# Mutations in a nanobody designed against a bacterial acetyltransferase

The target was [ribosomal protein bS18]-alanine N-acetyltransferase from Alphaproteobacteria, possibly a single domain of it.

Target sequence: MKLAEPADAALLAAIHAASFAPLERWSDASFSELLGMNGTQALVSGEEGFVMLRLTGDEAEIITLAVRPDFRRAGLGRALMEAAMRVAAIQGGAVMFLEVAEGNEAARRLYASLGFEEVGRRKNYYPDGQAARVLRFPLVGEG

Starting nanobody, numbered sequentially along the chain: DVQLVESGGGLVQPGGSLRLSCAASESISRFKMMAWYRQGPGEQRELVAVIFLAGDTNYADSVKGRFTISRDNAKNMVYLLMSNLRPEDTAVYYCNRLRGGPWGQGTQVTVSS

Backbone model:
């Protein structure tokens, strides 16, 4: 697993395209723009999956997580999330937030298993009318 | 919360044109991939057009060549220019971020003979 460089924009776009509907696929140019933004980073595992996060001040946010369908049962989503949480903490993040569709039970179970806790709910958030659950993980030790 | 206000809808004859506008809060439009959706009676919202961060665009096949999405980051505005309108384009039109967010009231477009 490696930190993506600007030259990896096409790779990220290819992984994203395998995971999302045609109109929702982010382009090479969009990934290049994102990788150039302050505080935005991606961690990529081969050609199989990636996670993109943004750290603004001491708050980290998951921008997107994409895993190729063939690799979704291999625990890659968990590994990518754990790596993103570690990178955010090392870089001074105090908290990580993410949003997940209420009906995405697999993703919700994954995030709960990582220690994320629900802190909000936004009704009618997604185009299909689903609510979003807002989840939070403290990156700074609470001890 | 972000607020989105759609406008510019109305009644138009087939073959006509309309320009829809979406006013978004200043904090959102520059750094987000924005989209127009439409919703007919009893249907889910259908993605119609997307404008990405680099200014590139994508369109549903049903509107390709007739609709143009654009944005004005300085004014925090997103637009949908609709040409050669057809009865099947009748819907409430919404703008939002590509993946969703708080929704506005939308603007009704009605194309009737």
């Amino acid at each position: 697993m490696k930190l993506a460089e600007p030259a990896d924009a096409a790779l990220l776009a290819a992984i994203h395209a395998a995971s999302f509907a045609p109109l929702e696929r982010w382009s090479d140019a969009s990934f290049s723009e994102l990788l150039g933004m302050n505080g935005t980073q991606a961690l990529v595992s081969g050609e199989e999956g990636f996670v993109m996060l943004r750290l603004t001040g001491d708050e980290a946010e998951i921008i997107t997580l994409a895993v190729r369908p063939d690799f979704r049962r291999a625990g890659l989503g968990r590994a990518l999330m754990e790596a993103a949480m570690r990178v955010a903490a090392i870089q001074g993040g105090a908290v990580m937030f993410l949003e997940v569709a209420e009906g995405n039970e697999a993703a919700r179970r994954l995030y709960a298993s990582l220690g994320f806790e629900e802190v909000g709910r936004r009704k009618n958030y997604y185009p299909d009318g689903q609510a979003a659950r807002v989840l939070r993980f403290p990156l700074v030790g609470e001890g | 919360d972000v607020q989105l206000v759609e406008s510019g809808g109305g009644l138009v004859q087939p073959g006509g044109s309309l320009r829809l506008s979406c006013a978004a809060s200043e904090s959102i439009s520059r750094f987000k991939m924005m989209a127009w959706y439409r919703q007919g009676p009893g249907e889910q919202r259908e993605l119609v057009a997307v404008i990405f961060l680099a200014g590139d665009t994508n369109y549903a096949d049903s509107v390709k060549g007739r609709f143009t999405i654009s944005r004005d980051n300085a004014k925090n505005m997103v637009y949908l220019l609709m040409s050669n309108l057809r009865p099947e384009d009748t819907a409430v039109y919404y703008c939002n971020r590509l993946r969703g967010g708080p929704w506005g009231q939308g603007t009704q477009v009605t194309v009737s003979s």

All structures and outcomes here came from computational prediction rather than measurement, and real binding may differ.

1. The starting nanobody served as the reference. The first design gave it serine in place of Met33, glycine in place of Arg97 and leucine in place of Gly100. Met33, in CDR1, had rested on the target's Trp26, while the other two, in CDR3, grazed the target's Tyr125. Predicted affinity decreased sharply, and no reliable complex emerged. Lost nonpolar contact with Trp26 may have contributed, but the mutations could not be judged separately.

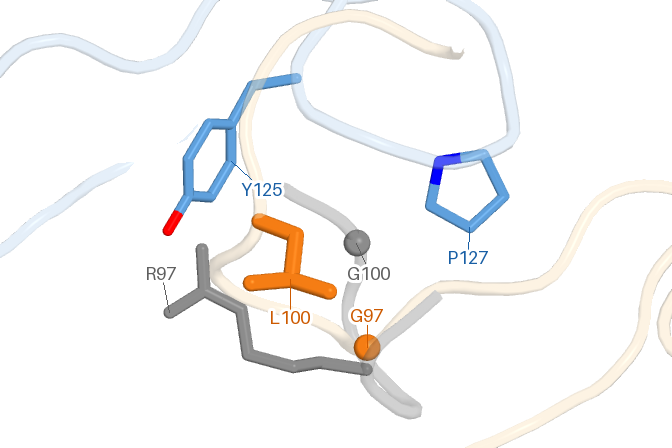
Binder Leu100 and Gly97, overlaid on the reference pose near target Tyr125 and Pro127, with old side chains gray, new ones orange and target residues blue. Only one of the repeated predictions is pictured each time, with dashes for its possible hydrogen bonds; the text counts only contacts that most of the models share.

2. Valine was put in place of Asn58, a CDR2 residue that hydrogen-bonded to the backbone of target Pro22 and lay against target Leu23. There was a large decrease in predicted affinity, and the binding mode became uncertain. Branched, nonpolar valine was probably a poor substitute for a small amide beside the target's backbone.

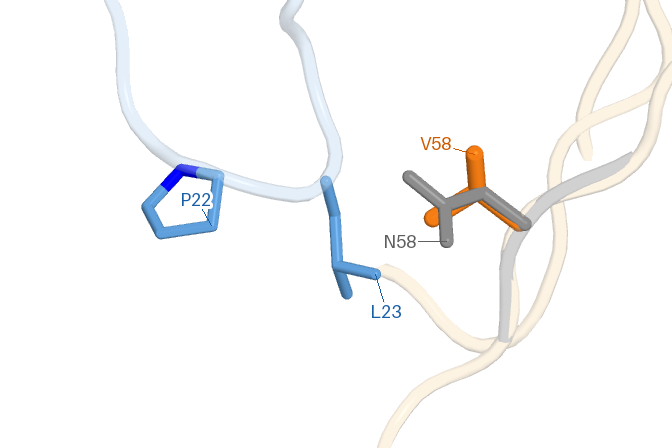
Valine in place of binder Asn58, overlaid on the reference pose by target Pro22 and Leu23.

3. This design had serine in place of Phe52, asparagine in place of Gly101 and glutamine in place of Pro102. Phe52, in CDR2, had contacted target Arg25 and Trp26. In CDR3, Gly101 shared a backbone-to-backbone hydrogen bond with target Tyr125, which Pro102 only brushed. Predicted affinity decreased greatly, with no dependable placement of the nanobody. Replacing both a glycine and a proline could have reshaped CDR3, although no single cause was isolated.

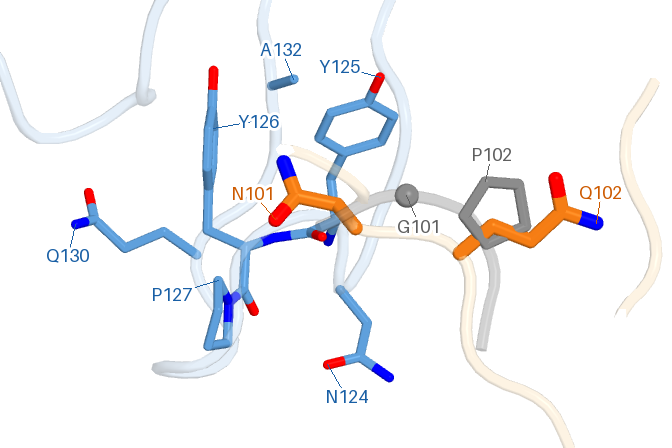
Binder Asn101 and Gln102, overlaid on the reference pose near target Asn124 to Pro127.

4. Proline was introduced in place of Val50, a CDR2 residue in slight contact with target Leu23. Predicted affinity increased, and this design became the reference. Pro50 touched Leu23 just as lightly, but binder Leu53 gained side-chain contact and a backbone hydrogen bond with target Ser30, while binder Leu98 lost contact with target Glu24. The benefit seemed indirect, perhaps because proline's constrained backbone repositioned CDR2.

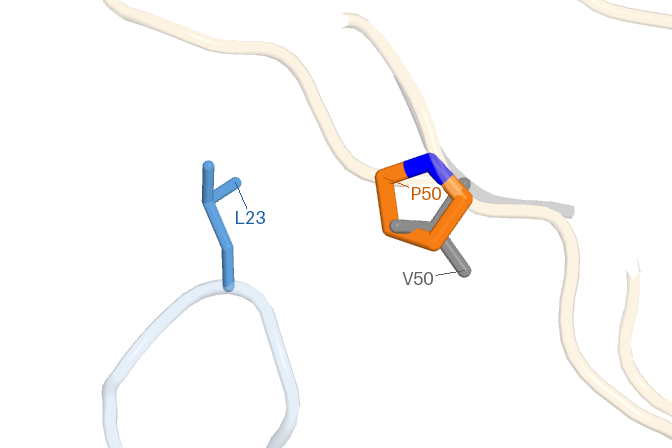
Proline in place of binder Val50, beside target Leu23.

5. Lysine in place of Phe52, phenylalanine in place of Leu53 and alanine in place of Gly101 came together. Phe52 had lain against target Arg25 and Trp26, Leu53 against target Ser30, Glu33 and Leu34, and Gly101 had bonded to the backbone of target Tyr125. The result was a steep decrease in predicted affinity and an unresolved binding mode. Positive charge near Arg25, a bulky ring against the target's helix and crowding in CDR3 were all possible causes.

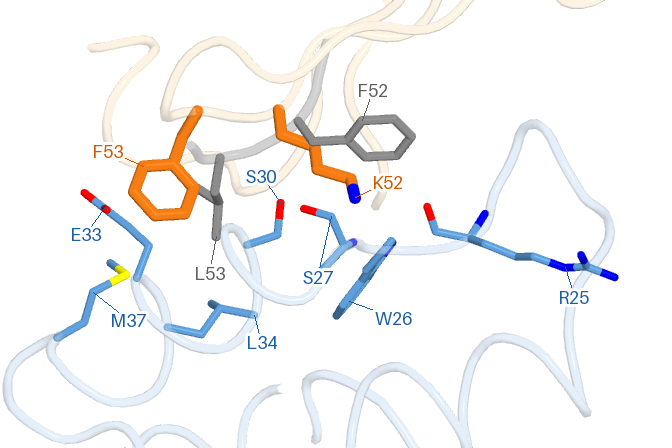
Binder Lys52 and Phe53, overlaid on the reference pose near target Arg25, Trp26, Glu33 and Leu34.

6. The next design carried tryptophan in place of Pro50, which had skimmed target Leu23. Predicted affinity decreased markedly, and the complex could not be modelled with confidence. A site that had accommodated valine and proline probably lacked room for an indole ring.

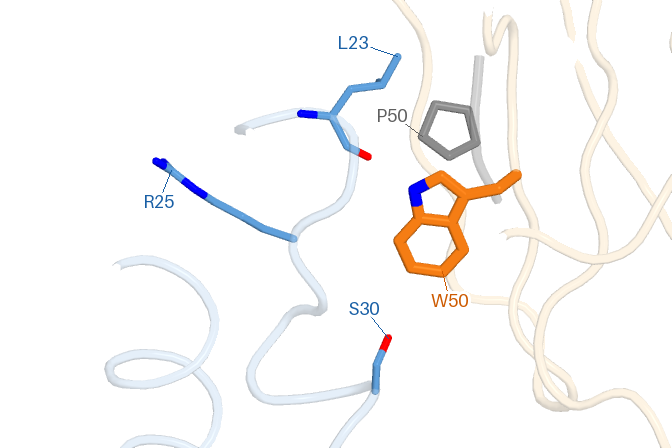
Tryptophan in place of binder Pro50, near target Leu23, Arg25 and Ser30.

7. Glutamine was set in place of Leu53, histidine in place of Asp56 and serine in place of Arg97. Leu53 had covered target Ser30, Glu33 and Leu34; Asp56 had hydrogen-bonded to target Ser27 and Ser30, and Arg97 to target Tyr125. A large decrease in predicted affinity followed, without a credible bound structure. Each mutation altered an interacting side chain, so the damage may have been shared.

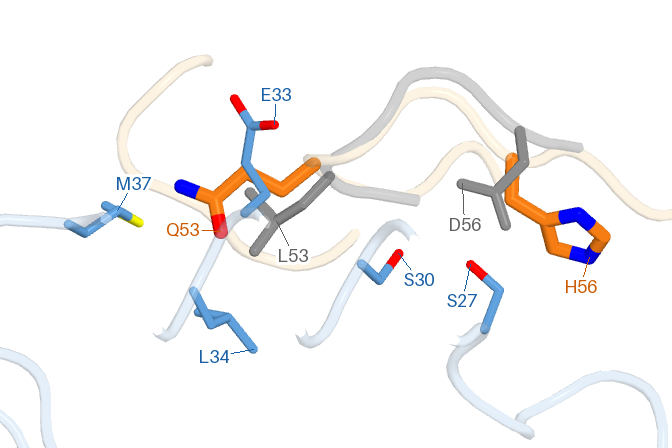
Binder Gln53 and His56, overlaid on the reference pose near target Ser27, Ser30, Glu33 and Leu34.

8. Tyrosine went in place of Lys32, a CDR1 residue with no consistent target contact. Predicted affinity was essentially unchanged, and the reference was kept. The ring settled against target Leu34 and Met37 and hydrogen-bonded to target Arg54, while the side chain of binder Leu53 lost contact with target Ser30. That loss may have offset the gains; new contacts alone did not guarantee a better prediction.

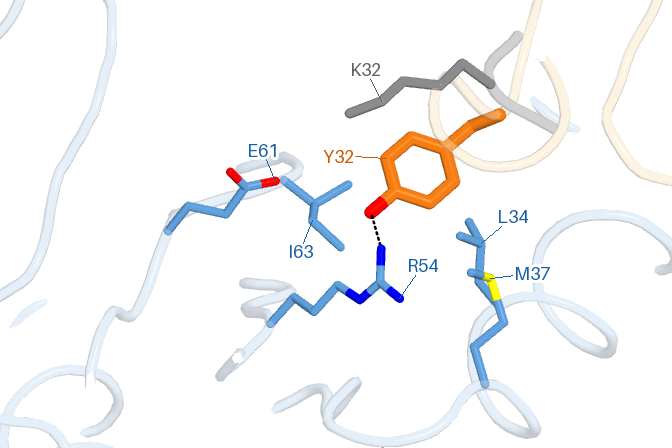
Tyrosine in place of binder Lys32, among target Leu34, Met37 and Arg54.

9. This design combined arginine in place of Phe52 with aspartate in place of both Gly100 and Gly101. Phe52 had met target Arg25 and Trp26, Gly100 had grazed target Tyr125 and Pro127, and Gly101 had bonded to the Tyr125 backbone. Predicted affinity decreased heavily, leaving no trustworthy pose. Repulsion from Arg25 or the cost of burying carboxylates could have been responsible, but their effects were inseparable.

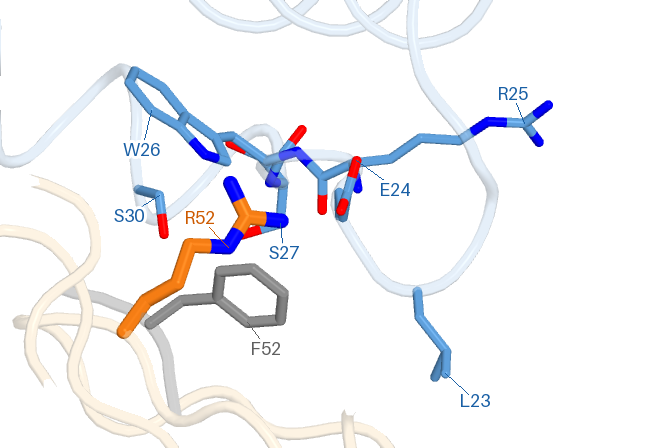
Arginine in place of binder Phe52, overlaid on the reference pose near target Glu24, Arg25 and Trp26.

10. Phenylalanine was tried in place of Met33, the binder residue resting on target Trp26. The decrease in predicted affinity was large. Phe33 retained Trp26 and reached target Ser30, but binder Phe52 lost target Arg25, and binder Leu53 lost both its side-chain contact and its backbone hydrogen bond with Ser30. The rigid ring appeared to displace CDR2 where flexible methionine had fitted.

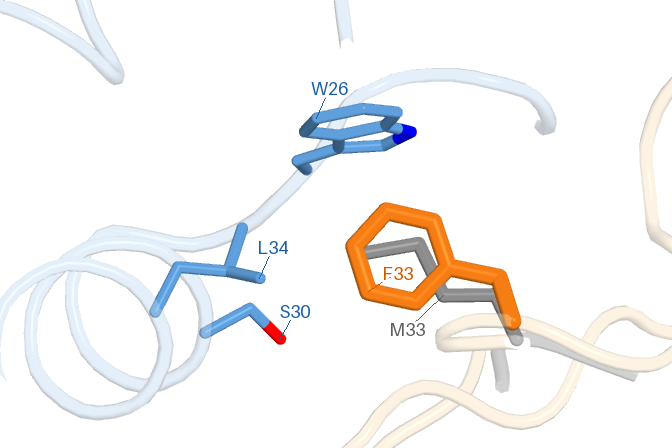
Phenylalanine in place of binder Met33, by target Trp26 and Ser30.

11. Asparagine was placed at position 54 in place of alanine, whose methyl group had met Ala29 on the target's helix. Predicted affinity decreased steeply, and no convincing complex was obtained. The close approach of two alanines probably left little space for a larger, polar group.

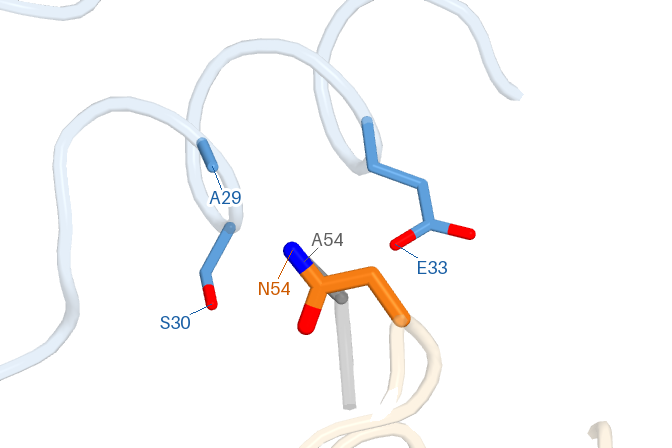
Asparagine in place of binder Ala54, near target Ala29, Ser30 and Glu33.

12. The sole mutation was methionine in place of Gly101, the backbone partner of target Tyr125. It brought a large decrease in predicted affinity and left the pose in doubt. Although methionine could in principle form the same backbone bond, the site probably required glycine's small size or conformational freedom. This would also fit the earlier designs with asparagine, alanine or aspartate there.

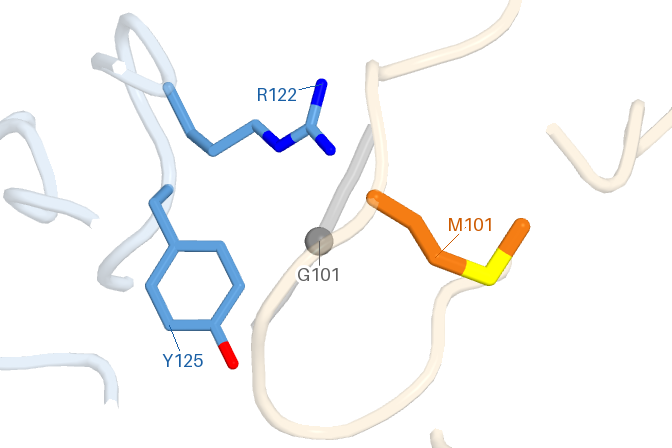
Methionine in place of binder Gly101, near target Arg122 and Tyr125.

13. Tyrosine in place of Lys32 was joined by glutamate in place of Asp56 and glycine in place of Arg99. Lys32 had lacked a steady partner, Asp56 had hydrogen-bonded to target Ser27 and Ser30, and Arg99 to the backbone of target Ile63. Predicted affinity increased, making this the new reference. Tyr32 contacted target Leu34, Met37 and Ile63 and hydrogen-bonded to target Arg54. Glu56 kept the serine bonds and also lay against Ser27, whereas Gly99 only brushed target Tyr126 and Pro127. Binder Met33 gained the Ser30 contact that Leu53's side chain lost, and binder Leu98 regained target Glu24. Since Tyr32 alone had been neutral, the gain probably depended on the other mutations or the combination; removing Arg99 may have freed space near Ile63.

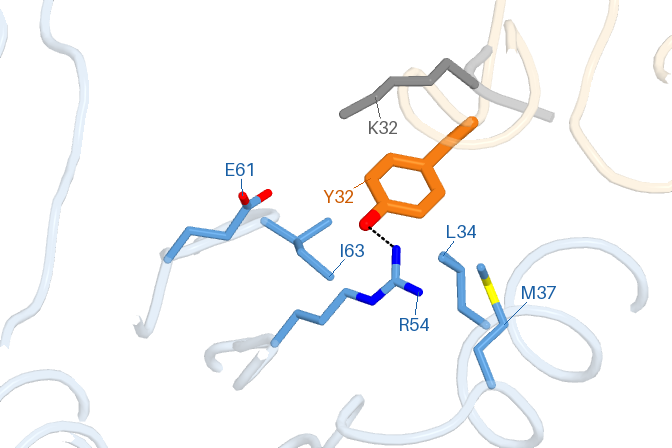
Tyrosine in place of binder Lys32, with target Leu34, Met37, Arg54 and Ile63.

14. Leucine was tested in place of Tyr32, which had touched target Leu34, Met37 and Ile63 and bonded to target Arg54. Predicted affinity held about level, so the reference retained tyrosine. Leu32 contacted the same residues without the hydrogen bond, and the backbone of binder Arg30 bonded to Arg54 instead. Binder Met33 lost target Ser30, and binder Pro50 lost target Leu23. This largely nonpolar patch apparently accepted an aliphatic side chain as readily as an aromatic one.

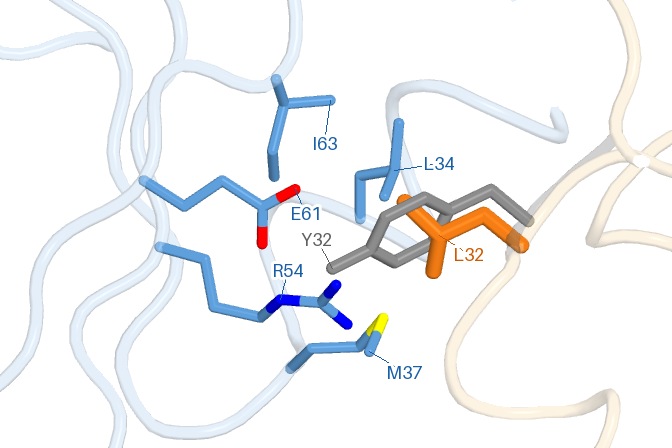
Leucine in place of binder Tyr32, with target Leu34, Met37, Arg54 and Ile63.

15. Arginine was introduced in place of Pro50, which in the reference sat against target Leu23. Predicted affinity decreased drastically, and the nanobody found no well-defined position. Like tryptophan, arginine was probably too large, and it also brought charge to a nonpolar contact.

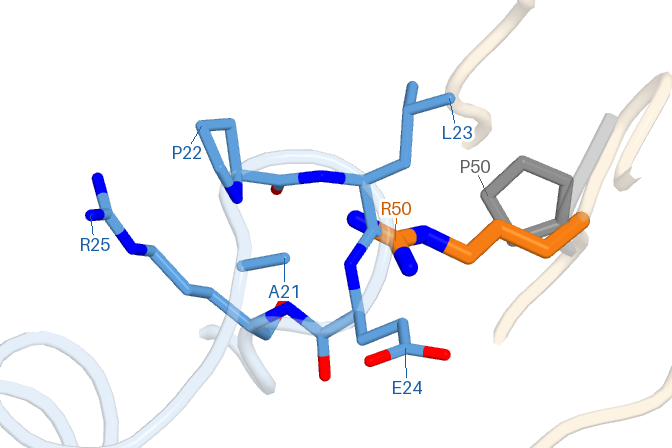
Arginine in place of binder Pro50, overlaid on the reference pose near target Pro22, Leu23 and Arg25.

16. Proline went in place of Leu53, which had contacted target Glu33 and Leu34 and hydrogen-bonded through its backbone to target Ser30. Predicted affinity decreased. Pro53 kept only Glu33, and binder Tyr32 lost target Leu34, Met37 and Ile63, though binder Phe31 reached target Arg54. Proline's short reach and lack of a backbone NH plausibly explained the local losses, which seemed to unsettle CDR1.

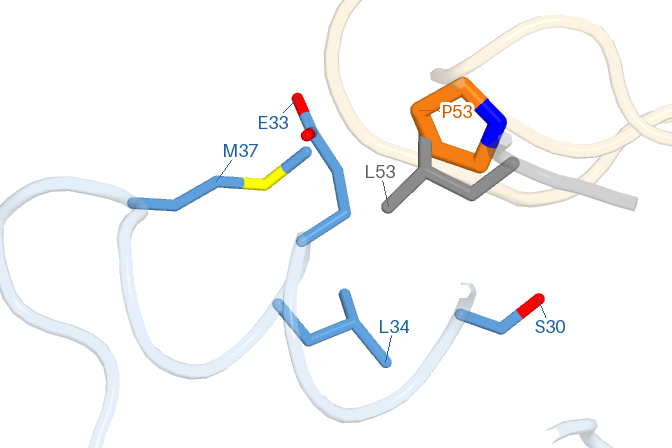
Proline in place of binder Leu53, near target Ser30, Glu33 and Leu34.

17. Glycine was put in place of Phe52, whose ring had lain against target Arg25 and Trp26. Predicted affinity increased, and the design was adopted as the reference. Gly52 made only a glancing contact with target Ser30, so the contacts did not explain the gain. Glycine may have relieved crowding or let CDR2 bend more favorably. Loss of the ring was thus a doubtful explanation for the earlier decreases involving this position.

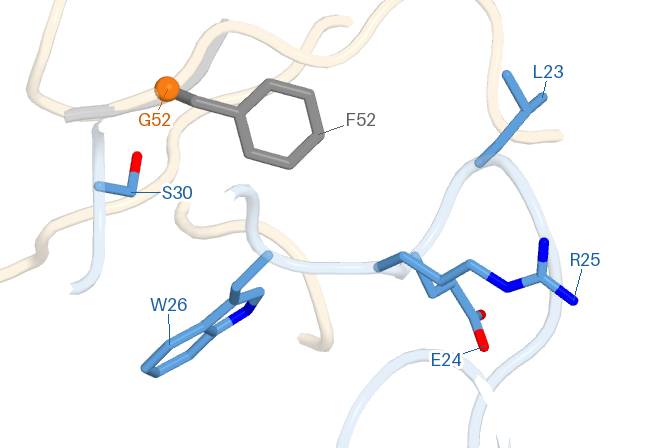
Glycine in place of binder Phe52, near target Arg25, Trp26 and Ser30.

18. Histidine was tried in place of Asn58, which in this reference leaned on target Leu23. Predicted affinity showed a large decrease, and His58 made only faint contact with Leu23. Together with the valine result, this suggested a need for asparagine's particular size and shape, even without its earlier hydrogen bond to target Pro22.

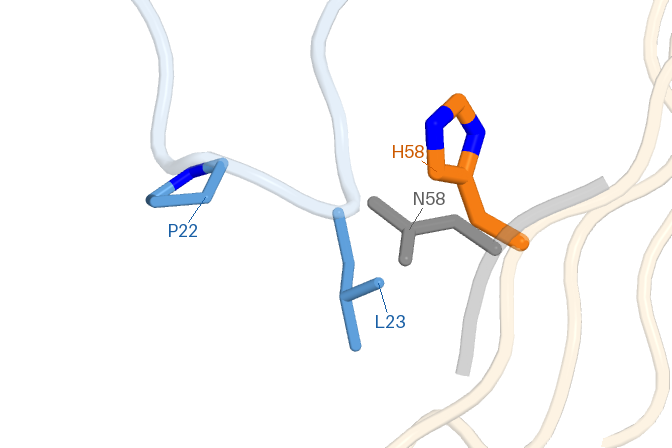
Histidine in place of binder Asn58, by target Pro22 and Leu23.

Design 17 was the best overall, with a confidently modelled interface and predicted affinity far above that of the starting nanobody. It carried Tyr32, Pro50, Gly52, Glu56 and Gly99.

Final sequence: DVQLVESGGGLVQPGGSLRLSCAASESISRFYMMAWYRQGPGEQRELVAPIGLAGETNYADSVKGRFTISRDNAKNMVYLLMSNLRPEDTAVYYCNRLGGGPWGQGTQVTVSS

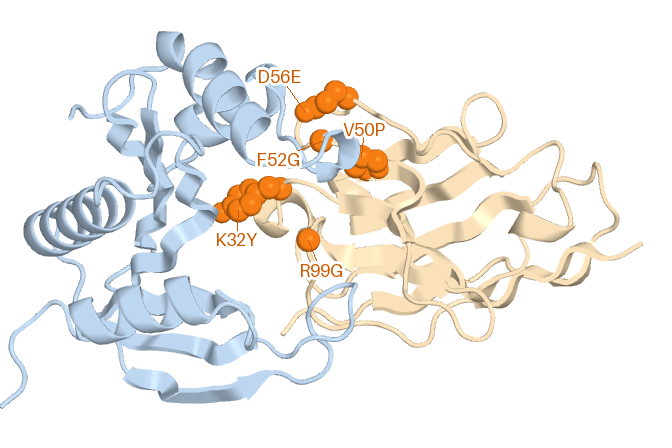
The final complex, with the target pale blue, the binder pale orange and side chains that differ from the start shown as orange spheres.

Along the target's stretch from Leu23 to Met37, the predictions favored a close fit by modestly sized binder residues. These were compact Pro50 and Asn58 against Leu23, flexible Met33 on Trp26, small Ala54 opposite Ala29, and Leu53 over Glu33 and Leu34 with its backbone bonded to Ser30. Glycine was preferred to phenylalanine at binder position 52. Glutamate at 56, adopted together with Gly99, supplied a carboxylate for target Ser27 and Ser30, and either tyrosine or leucine at 32 suited target Leu34, Met37 and Ile63.

At the target's loop from Asn124 to Pro127, the predictions favored keeping binder Gly101 for its backbone bond to Tyr125. Binder Trp103 also bonded to the loop's backbone and, with binder Tyr37 and Arg45, contacted Pro127. Binder Arg97 bonded to Tyr125 and formed a salt bridge with target Glu99, though none of these supporting residues was tested alone. The predictions disfavored bulky residues at binder position 50, phenylalanine at 33, proline at 53, asparagine at 54, valine or histidine at 58, and added side-chain bulk at 101.